# Reading a nanobody interface with a clostridial thioredoxin family protein

The target is a thioredoxin family protein from Clostridium.

Target sequence: MKILKSKIEVEEFIKENNMTAVYFSTNTCGACVILKEKIKELLYEYRNIKICEVLGDESIEVAVSFDVYSAPIMIFFIDGKEVFRESKYASVEEIKKKIDRYYTLYF

Starting nanobody sequence: QLQLVESGGGLVQAGGSLRLSCTASGSSNDMGWFRQGPGKEREFVAVIDWSDGSTYYVDSVKGRFTISRDNAKNTLYLQMNSLKSEDTAVYYCAAQSPRSDQFFAYWGKGTRVTVSS

Predicted structure:
Amino acid sequence: MKILKSKIEVEEFIKENNMTAVYFSTNTCGACVILKEKIKELLYEYRNIKICEVLGDESIEVAVSFDVYSAPIMIFFIDGKEVFRESKYASVEEIKKKIDRYYTLYF
Amino acid sequence: QLQLVESGGGLVQAGGSLRLSCTASGSSNDMGWFRQGPGKEREFVAVIDWSDGSTYYVDSVKGRFTISRDNAKNTLYLQMNSLKSEDTAVYYCAAQSPRSDQFFAYWGKGTRVTVSS
Repeated sequence: MKILKSKIEVEEFIKENNMTAVYFSTNTCGACVILKEKIKELLYEYRNIKICEVLGDESIEVAVSFDVYSAPIMIFFIDGKEVFRESKYASVEEIKKKIDRYYTLYF
Repeated sequence: QLQLVESGGGLVQAGGSLRLSCTASGSSNDMGWFRQGPGKEREFVAVIDWSDGSTYYVDSVKGRFTISRDNAKNTLYLQMNSLKSEDTAVYYCAAQSPRSDQFFAYWGKGTRVTVSS
């Protein structure tokens, strides 16, 4: 999962790919580590979804520009538009259901 | 334990200006301003990155508000120009904690700003 540090990098990443996820985390967040590993395993099933990571404590301006004020948060984009976001309370099953709805329709 | 004390709030006429200050009791952290209007949820206003000084503002205050800091005094400022009635709120200073899943974990008590027409 590639770490991006600037708003421009993140915006270009979202724009250049059909389906993207942006994962907001911190270096010291245990829940972020656990959810990150589950998301990585889940996305193995979806070759056309690209994912990047933003360390919200190191790139606070990026985080607040997406209305993110805590970690972990995953935001899912289709053709440059946000379609949903999930926090530490979402299950991998719930995330998979949402992705499947859009992925099946798009590909 | 980081303590934050806001000052500079008050009553001002629409179109006027105020400067808010927030003094921190300790070490440097990324700091920002939030506000809560009557009957509304707390909302983000502005942030400044401690390391490189980069800033970000909510769209409703861009061009009117300026966030700045004085690291020698551990003080954060919010210069508010061209004030509007919708800017009426309690303004909170907030600071980042490196050990929290909340990006802003330290909060002041707030300073009240009232903009009259």

All structures and binding outcomes here are computed predictions, and none comes from an assay.

## The aromatic contacts at binder positions 103 and 56

Round 1 makes the substitution Phe103Ser, with residues numbered sequentially along each chain. Introduced into this binder, it is a large setback for predicted binding. Phe103 lies against the target's Thr26, Gly56, Ile60, Ala63 and the loop from Val68 to Ala71, while its backbone hydrogen-bonds to that of Tyr69. With serine, the nanobody has no reliable placement, probably because a small polar group leaves this pocket unfilled. The starting design remains the current lead.

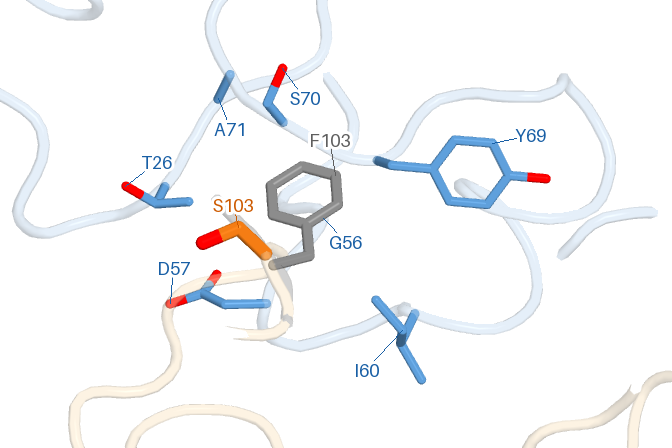
Phe103Ser is overlaid on the earlier pose near Ile60 and Tyr69, with the old side chain gray, the new one orange and target residues blue. Only one of the repeated predictions is pictured each time, with dashes for its possible hydrogen bonds; the description keeps to bonds found in a majority of the models.

In round 2, Tyr56Leu is a large loss for modelled binding. The binder's Tyr56 rests on Val64 and Ser65 in a target helix, and the leucine variant cannot be positioned with confidence. Leucine is also hydrophobic, so the site may need the reach or flat face of the tyrosine ring.

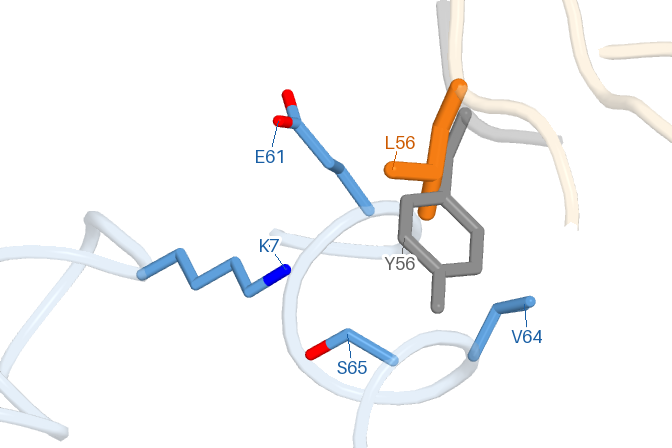
Tyr56Leu is shown beside the target's Glu61, Val64 and Ser65.

Round 3 puts Arg99Glu, Asp101Pro and Phe103Asp in the binder, likely making it far poorer than the current lead. Arg99 only grazes the target's Thr28, but Asp101 forms a salt bridge with target Lys88 and a backbone hydrogen bond with target Ala71. No dependable complex emerges for the variant. Proline lacks both the charge and a backbone NH, and aspartate at 103 would bury a charge, so several explanations compete.

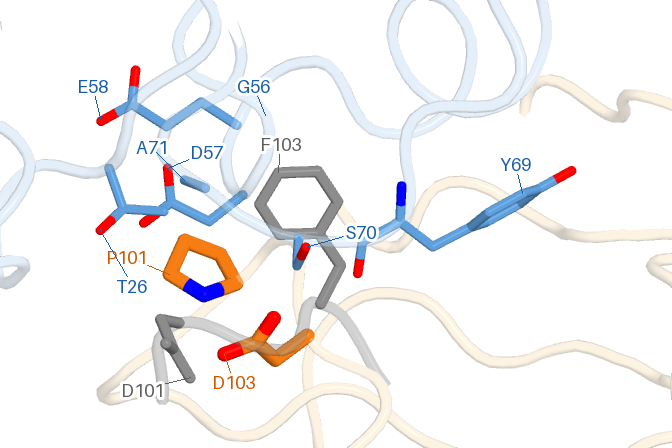
Phe103Asp and Asp101Pro are overlaid on the earlier pose near the target's Gly56, Tyr69 and Ala71.

Round 4 turns to Phe103Leu, and predicted binding holds. Leucine keeps the backbone hydrogen bond to the target's Tyr69 and still touches Gly56 and Tyr69, though it gives up the ring's other contacts. An aromatic group therefore seems dispensable here. With no clear gain, the current lead keeps Phe103.

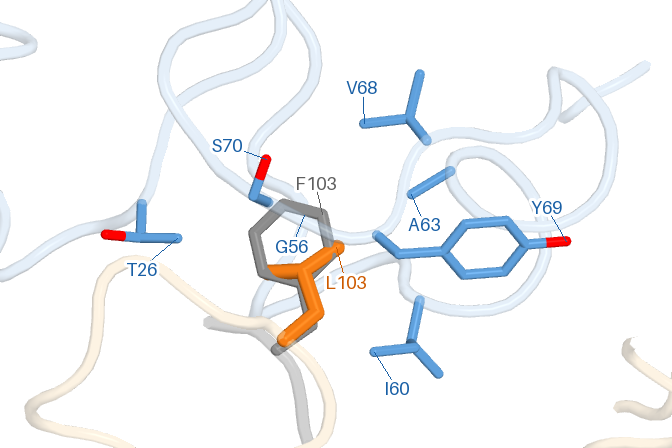
Phe103Leu is shown among the target's Gly56, Ile60, Val68 and Tyr69.

## The acidic side chains at binder positions 49 and 101

From what the model says in round 5, Asp49Phe likely diminishes binding sharply. The binder's Asp49 has no consistent target contact, yet replacing it leaves the binding mode uncertain. Lost contacts cannot explain this. A bulky ring might crowd the interface or disturb the nanobody itself.

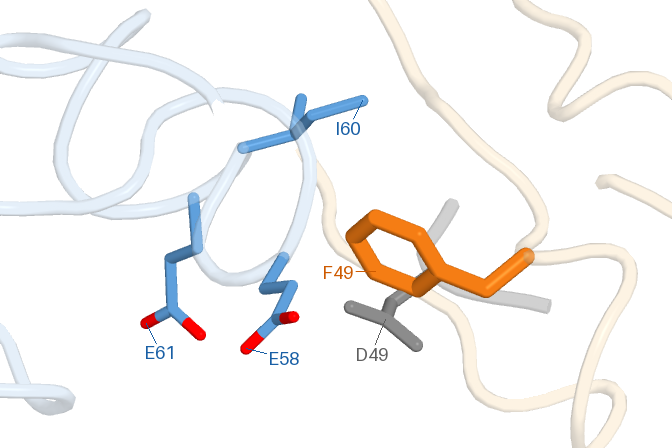
Asp49Phe is shown near the target's Glu58, Ile60 and Glu61.

Introduced in round 6, Asp101Ser is a neutral change for computed binding and is not carried forward. Serine loses the salt bridge to the target's Lys88 but preserves the backbone hydrogen bond with Ala71. In this background the charge seems to add little, as is common for salt bridges that must compete with water.

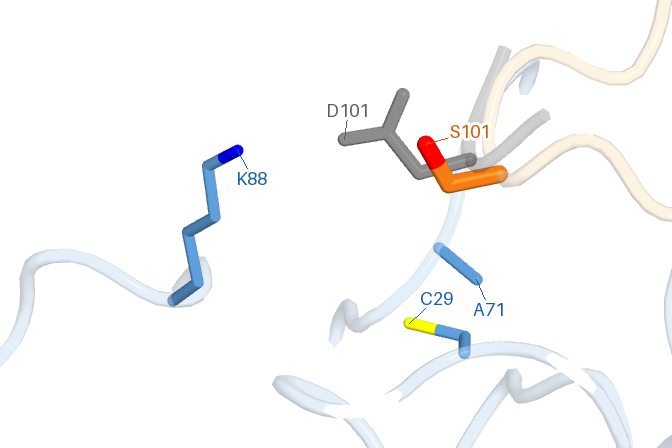
Asp101Ser is shown with the target's Cys29, Ala71 and Lys88.

## The pocket beside target Tyr69 and its surroundings

In round 7, Tyr56Ile with Phe103Tyr is a loss for predicted binding. The original residues cover the target's Val64 and Ser65 and fill the pocket beside Tyr69, whereas the variant has no trustworthy pose. Isoleucine removes the ring at 56, as leucine does, and tyrosine adds a hydroxyl at 103 that may be hard to accommodate. Either could be responsible.

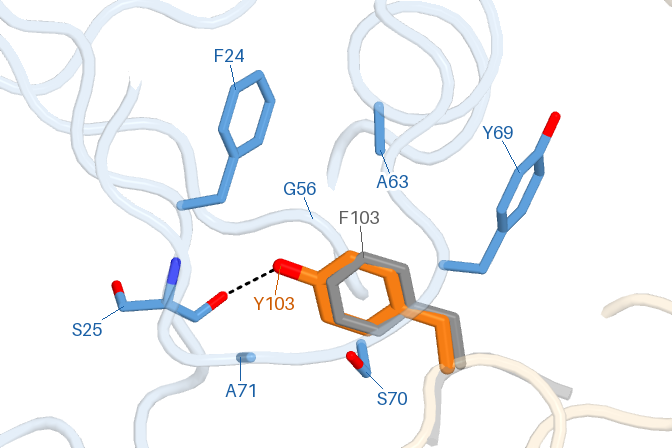
Phe103Tyr is shown near the target's Phe24, Ser25, Ala63 and Tyr69.

Round 8 places Phe103Val in the nanobody: likely a much poorer binder than the current lead. The ring's broad contact around the target's Gly56, Ile60 and Tyr69 gives way to an unresolved interface. Since leucine is tolerated, hydrophobicity alone appears insufficient. Valine is shorter and branches next to the backbone, so it may fail to reach into the pocket.

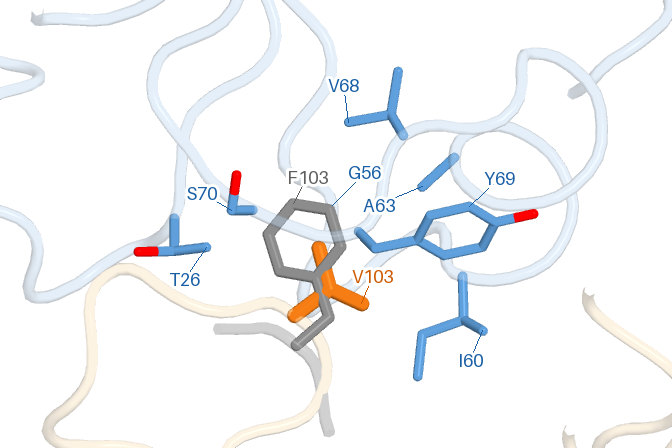
Phe103Val is shown among the target's Gly56, Ile60, Ala63 and Tyr69.

Round 9 concerns Asp30Glu, Phe103Glu and Phe104Tyr, and modelled binding worsens greatly. All three original binder residues touch the target's Ile60, and the variant finds no convincing fit. A carboxylate in the largely nonpolar pocket is a plausible cause, since taking a charge out of water is costly, but its effect cannot be separated from the other substitutions.

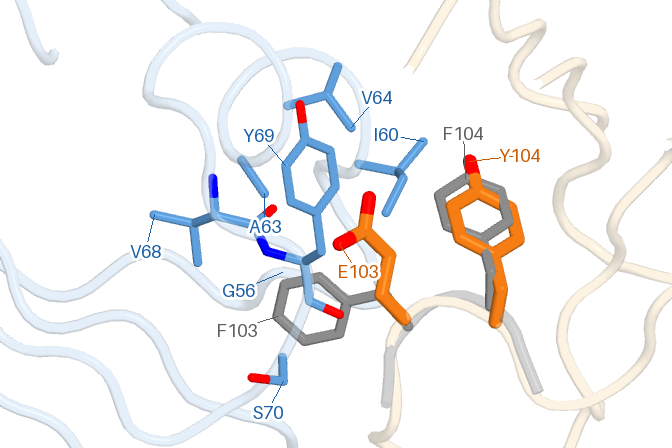
Phe103Glu and Phe104Tyr are overlaid on the earlier pose near the target's Ile60, Val64 and Tyr69.

According to the model, round 10's combination of Asp52Ser, Ser97Asp and Asp101Glu likely enhances binding. Binder positions 52 and 97 make no lasting target contact before or after. Glu101 keeps the backbone bond to the target's Ala71 and the salt bridge to Lys88, and its longer side chain also lies against that lysine. Elsewhere, binder Val47 gains contact with target Glu61. No single substitution can take the credit, and all three enter the current lead.

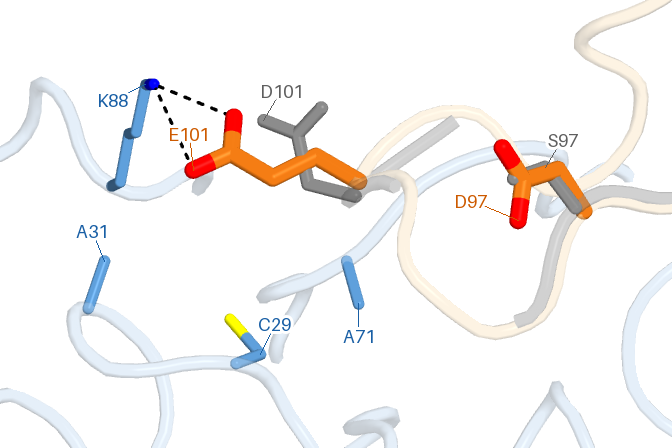
Asp101Glu and Ser97Asp are shown with the target's Cys29, Ala71 and Lys88.

Introduced into this updated binder in round 11, Phe103Leu is again neutral for predicted binding. Leucine's contacts narrow to the target's Gly56 and Tyr69, with the backbone hydrogen bond intact, while binder Gln96 gains packing against target Asp57. A smaller footprint evidently need not mean a poorer prediction. The current lead keeps Phe103.

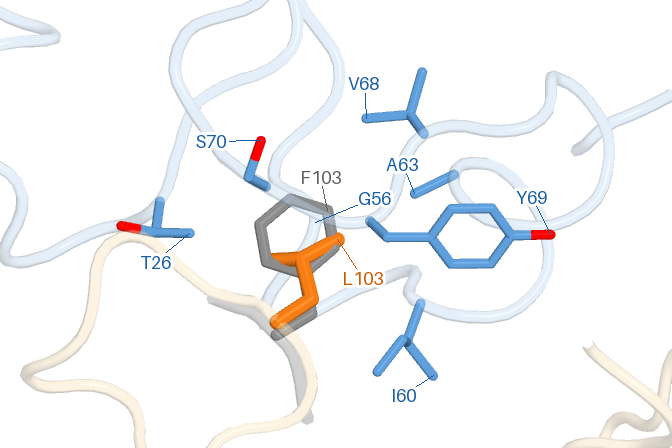
Phe103Leu is shown beside the target's Thr26, Gly56, Ile60 and Tyr69.

In round 12, Phe103Val is a large loss for computed binding. Where phenylalanine fills the pocket and bonds to the backbone of target Tyr69, valine again yields no well-defined complex. The contrast with leucine now holds in two backgrounds, strengthening the inference that length and shape matter.

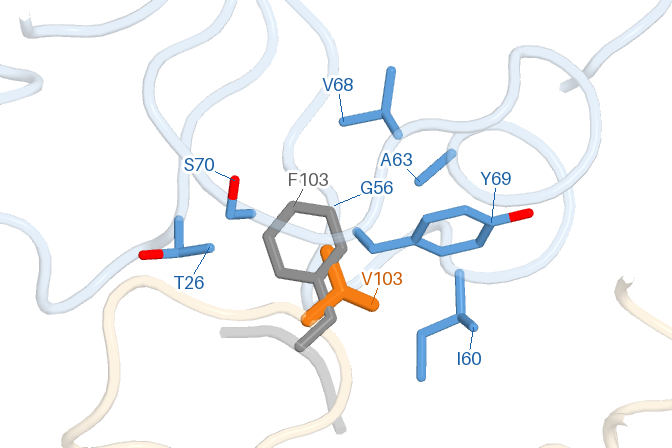
Phe103Val is shown beside the target's Thr26, Ile60, Val68 and Tyr69.

Round 13 combines Val47His, Glu101Leu and Phe103Ser, likely giving a far weaker binder than the current lead. Beforehand, Val47 touches target Glu61, Glu101 pairs with target Lys88, and Phe103 occupies the pocket. Afterward, the placement is too uncertain to assign contacts. Phe103Ser is damaging alone in round 1 and may suffice here, so we learn little about the other two.

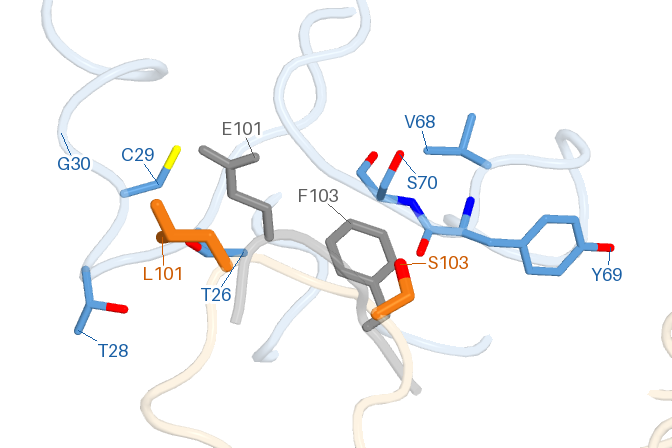
Phe103Ser and Glu101Leu are overlaid on the earlier pose near the target's Thr28, Cys29 and Tyr69.

## The target's Asp57 to Glu61 stretch, the pocket and Lys88

Round 14 examines Asp30His, and predicted binding improves. Both side chains lean on the target's Ile60, while binder Val47 and Glu101 lose their packing against target Glu61 and Lys88, respectively. The contacts thus do not explain the gain. One possibility is that removing a negative charge eases the approach to the target's acidic Asp57, Glu58 and Glu61. His30 joins the current lead.

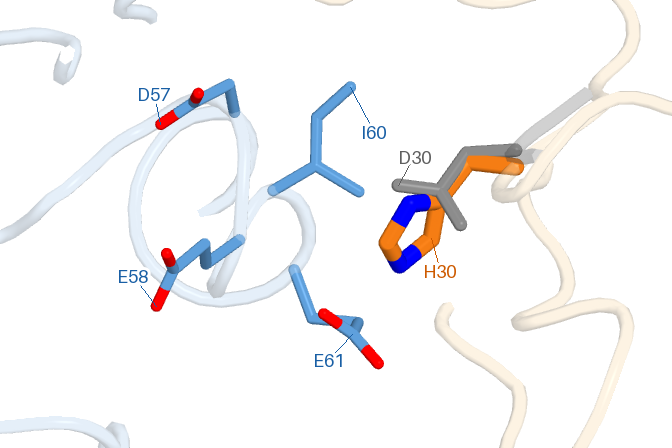
Asp30His is shown with the target's Asp57, Glu58, Ile60 and Glu61.

By the model's account, Asp49Asn with Phe103Leu in round 15 likely enhances binding. In the current lead, Asp49 sits close to the target's Glu61, a like charge. Asparagine is similar in size but neutral, and it hydrogen-bonds to Glu61 and to the backbone of Glu58. Leu103 touches the target's Gly56, Ile60, Tyr69 and Ser70 and keeps its backbone bond. Binder His30 also gains a hydrogen bond to the backbone of target Asp57, and binder Val47 and Ser54 settle against Glu61.

Because Phe103Leu alone is neutral in two earlier backgrounds, Asn49 is the likelier source of the gain, although it is never tested alone. Both substitutions are carried forward.

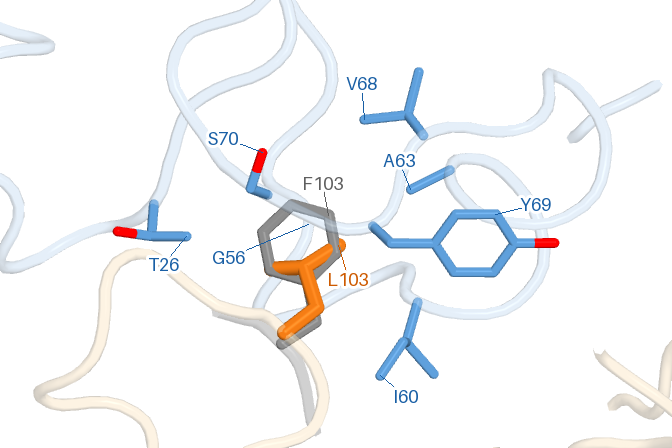
Phe103Leu is shown among the target's Gly56, Ile60, Tyr69 and Ser70.

Introduced in round 16, Glu101Asp is an improvement for modelled binding, and the current lead returns to aspartate there. The backbone bond to target Ala71 and the salt bridge to target Lys88 persist. The packing on Lys88, which glutamate shows again going into this round, disappears, as do binder His30's hydrogen bond and Gln96's packing with target Asp57. These contacts offer no explanation for the gain, but the result warns against crediting Glu101 for round 10.

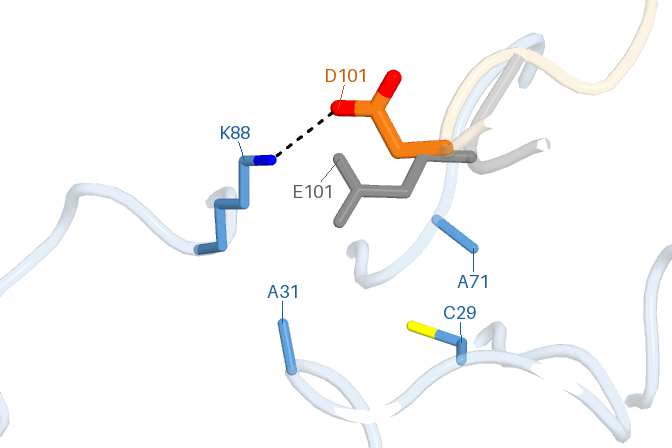
Glu101Asp is shown with the target's Cys29, Ala31, Ala71 and Lys88.

In round 17, Ser54Ala with Leu103Gly is a large loss for expected binding. Ser54 touches the target's Glu61, and Leu103 nestles against its Gly56, Ile60 and Val68 to Ser70. The variant has no credible bound arrangement. Glycine would empty the pocket and loosen the loop, which fits the other short residues tried at 103, though Ser54Ala may contribute.

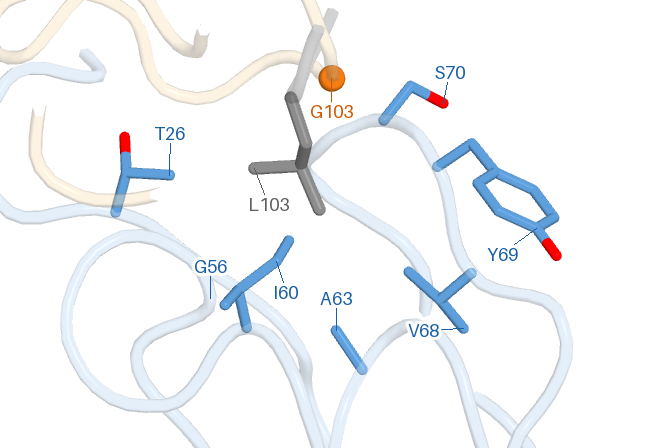
Leu103Gly is overlaid on the earlier pose near the target's Gly56, Ile60 and Tyr69.

Round 18 brings His30Lys, Ile48Leu and Ser54His into the nanobody: likely a much poorer binder than the current lead. Lys30 still touches target Ile60 and adds a hydrogen bond to the backbone of Asp57, while binder position 48 has no regular target contact in either form. His54 loses serine's contact with target Glu61. In addition, binder Asn49 loses its hydrogen bonds to Glu58 and Glu61, and Leu103 no longer meets target Val68. The larger histidine may disrupt the polar network around Asn49, but no substitution is isolated, and none is kept.

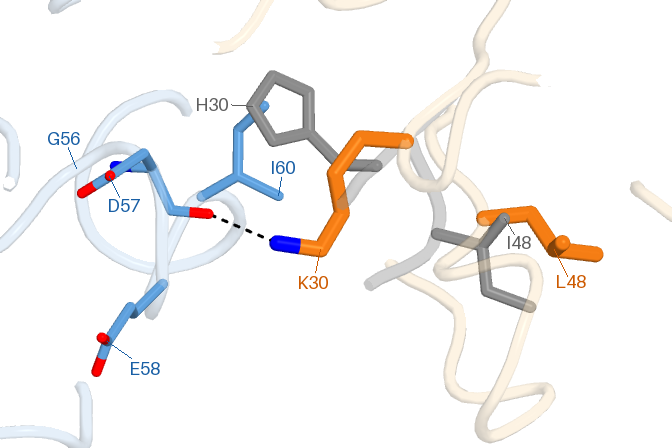
His30Lys and Ile48Leu are shown near the target's Asp57, Glu58 and Ile60.

## The interface as a whole

The best design overall is that of round 16, which differs from the start by Asp30His, Asp49Asn, Asp52Ser, Ser97Asp and Phe103Leu. It is predicted to bind far better than the starting nanobody, and its interface is modelled with confidence.

Final sequence: QLQLVESGGGLVQAGGSLRLSCTASGSSNHMGWFRQGPGKEREFVAVINWSSGSTYYVDSVKGRFTISRDNAKNTLYLQMNSLKSEDTAVYYCAAQDPRSDQLFAYWGKGTRVTVSS

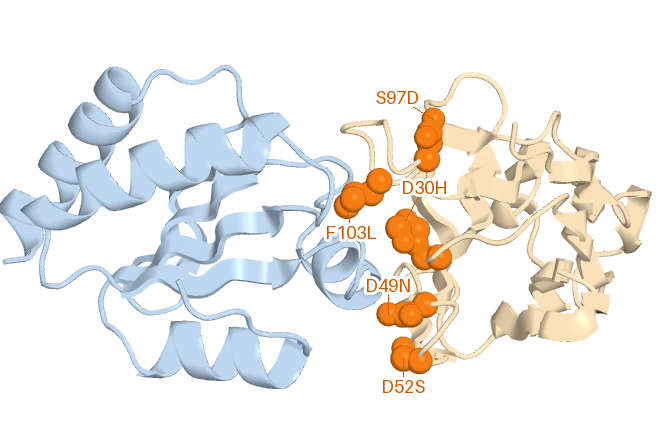
The whole final complex is shown with the target pale blue, the binder pale orange and the side chains that differ from the start as orange spheres.

The predictions favor leucine or phenylalanine at binder position 103, filling the pocket between the target's Gly56, Ile60 and Tyr69 while the backbone pairs with Tyr69. Serine and valine are strongly disfavored there, and every combination containing glycine, tyrosine or an acid at 103 also fares worse. Tyrosine is preferred over leucine at binder position 56, against the target helix. The binder's Phe34, Phe44, Val47 and Phe104 together cover the target's Ile60, Val64 and Tyr69, although no round tests them singly.

Facing the target's acidic stretch from Asp57 to Glu61, the predictions favor shedding negative charge: histidine at binder position 30 and a compact hydrogen bond donor, asparagine, at 49, where a bulky phenylalanine is to be avoided. Serine is the safest choice at 54, though its replacements appear only in combinations. At binder position 101, the backbone bond to target Ala71 survives in every tolerated variant. The salt bridge to Lys88 seems optional in the starting background, and aspartate is favored over glutamate in the final one.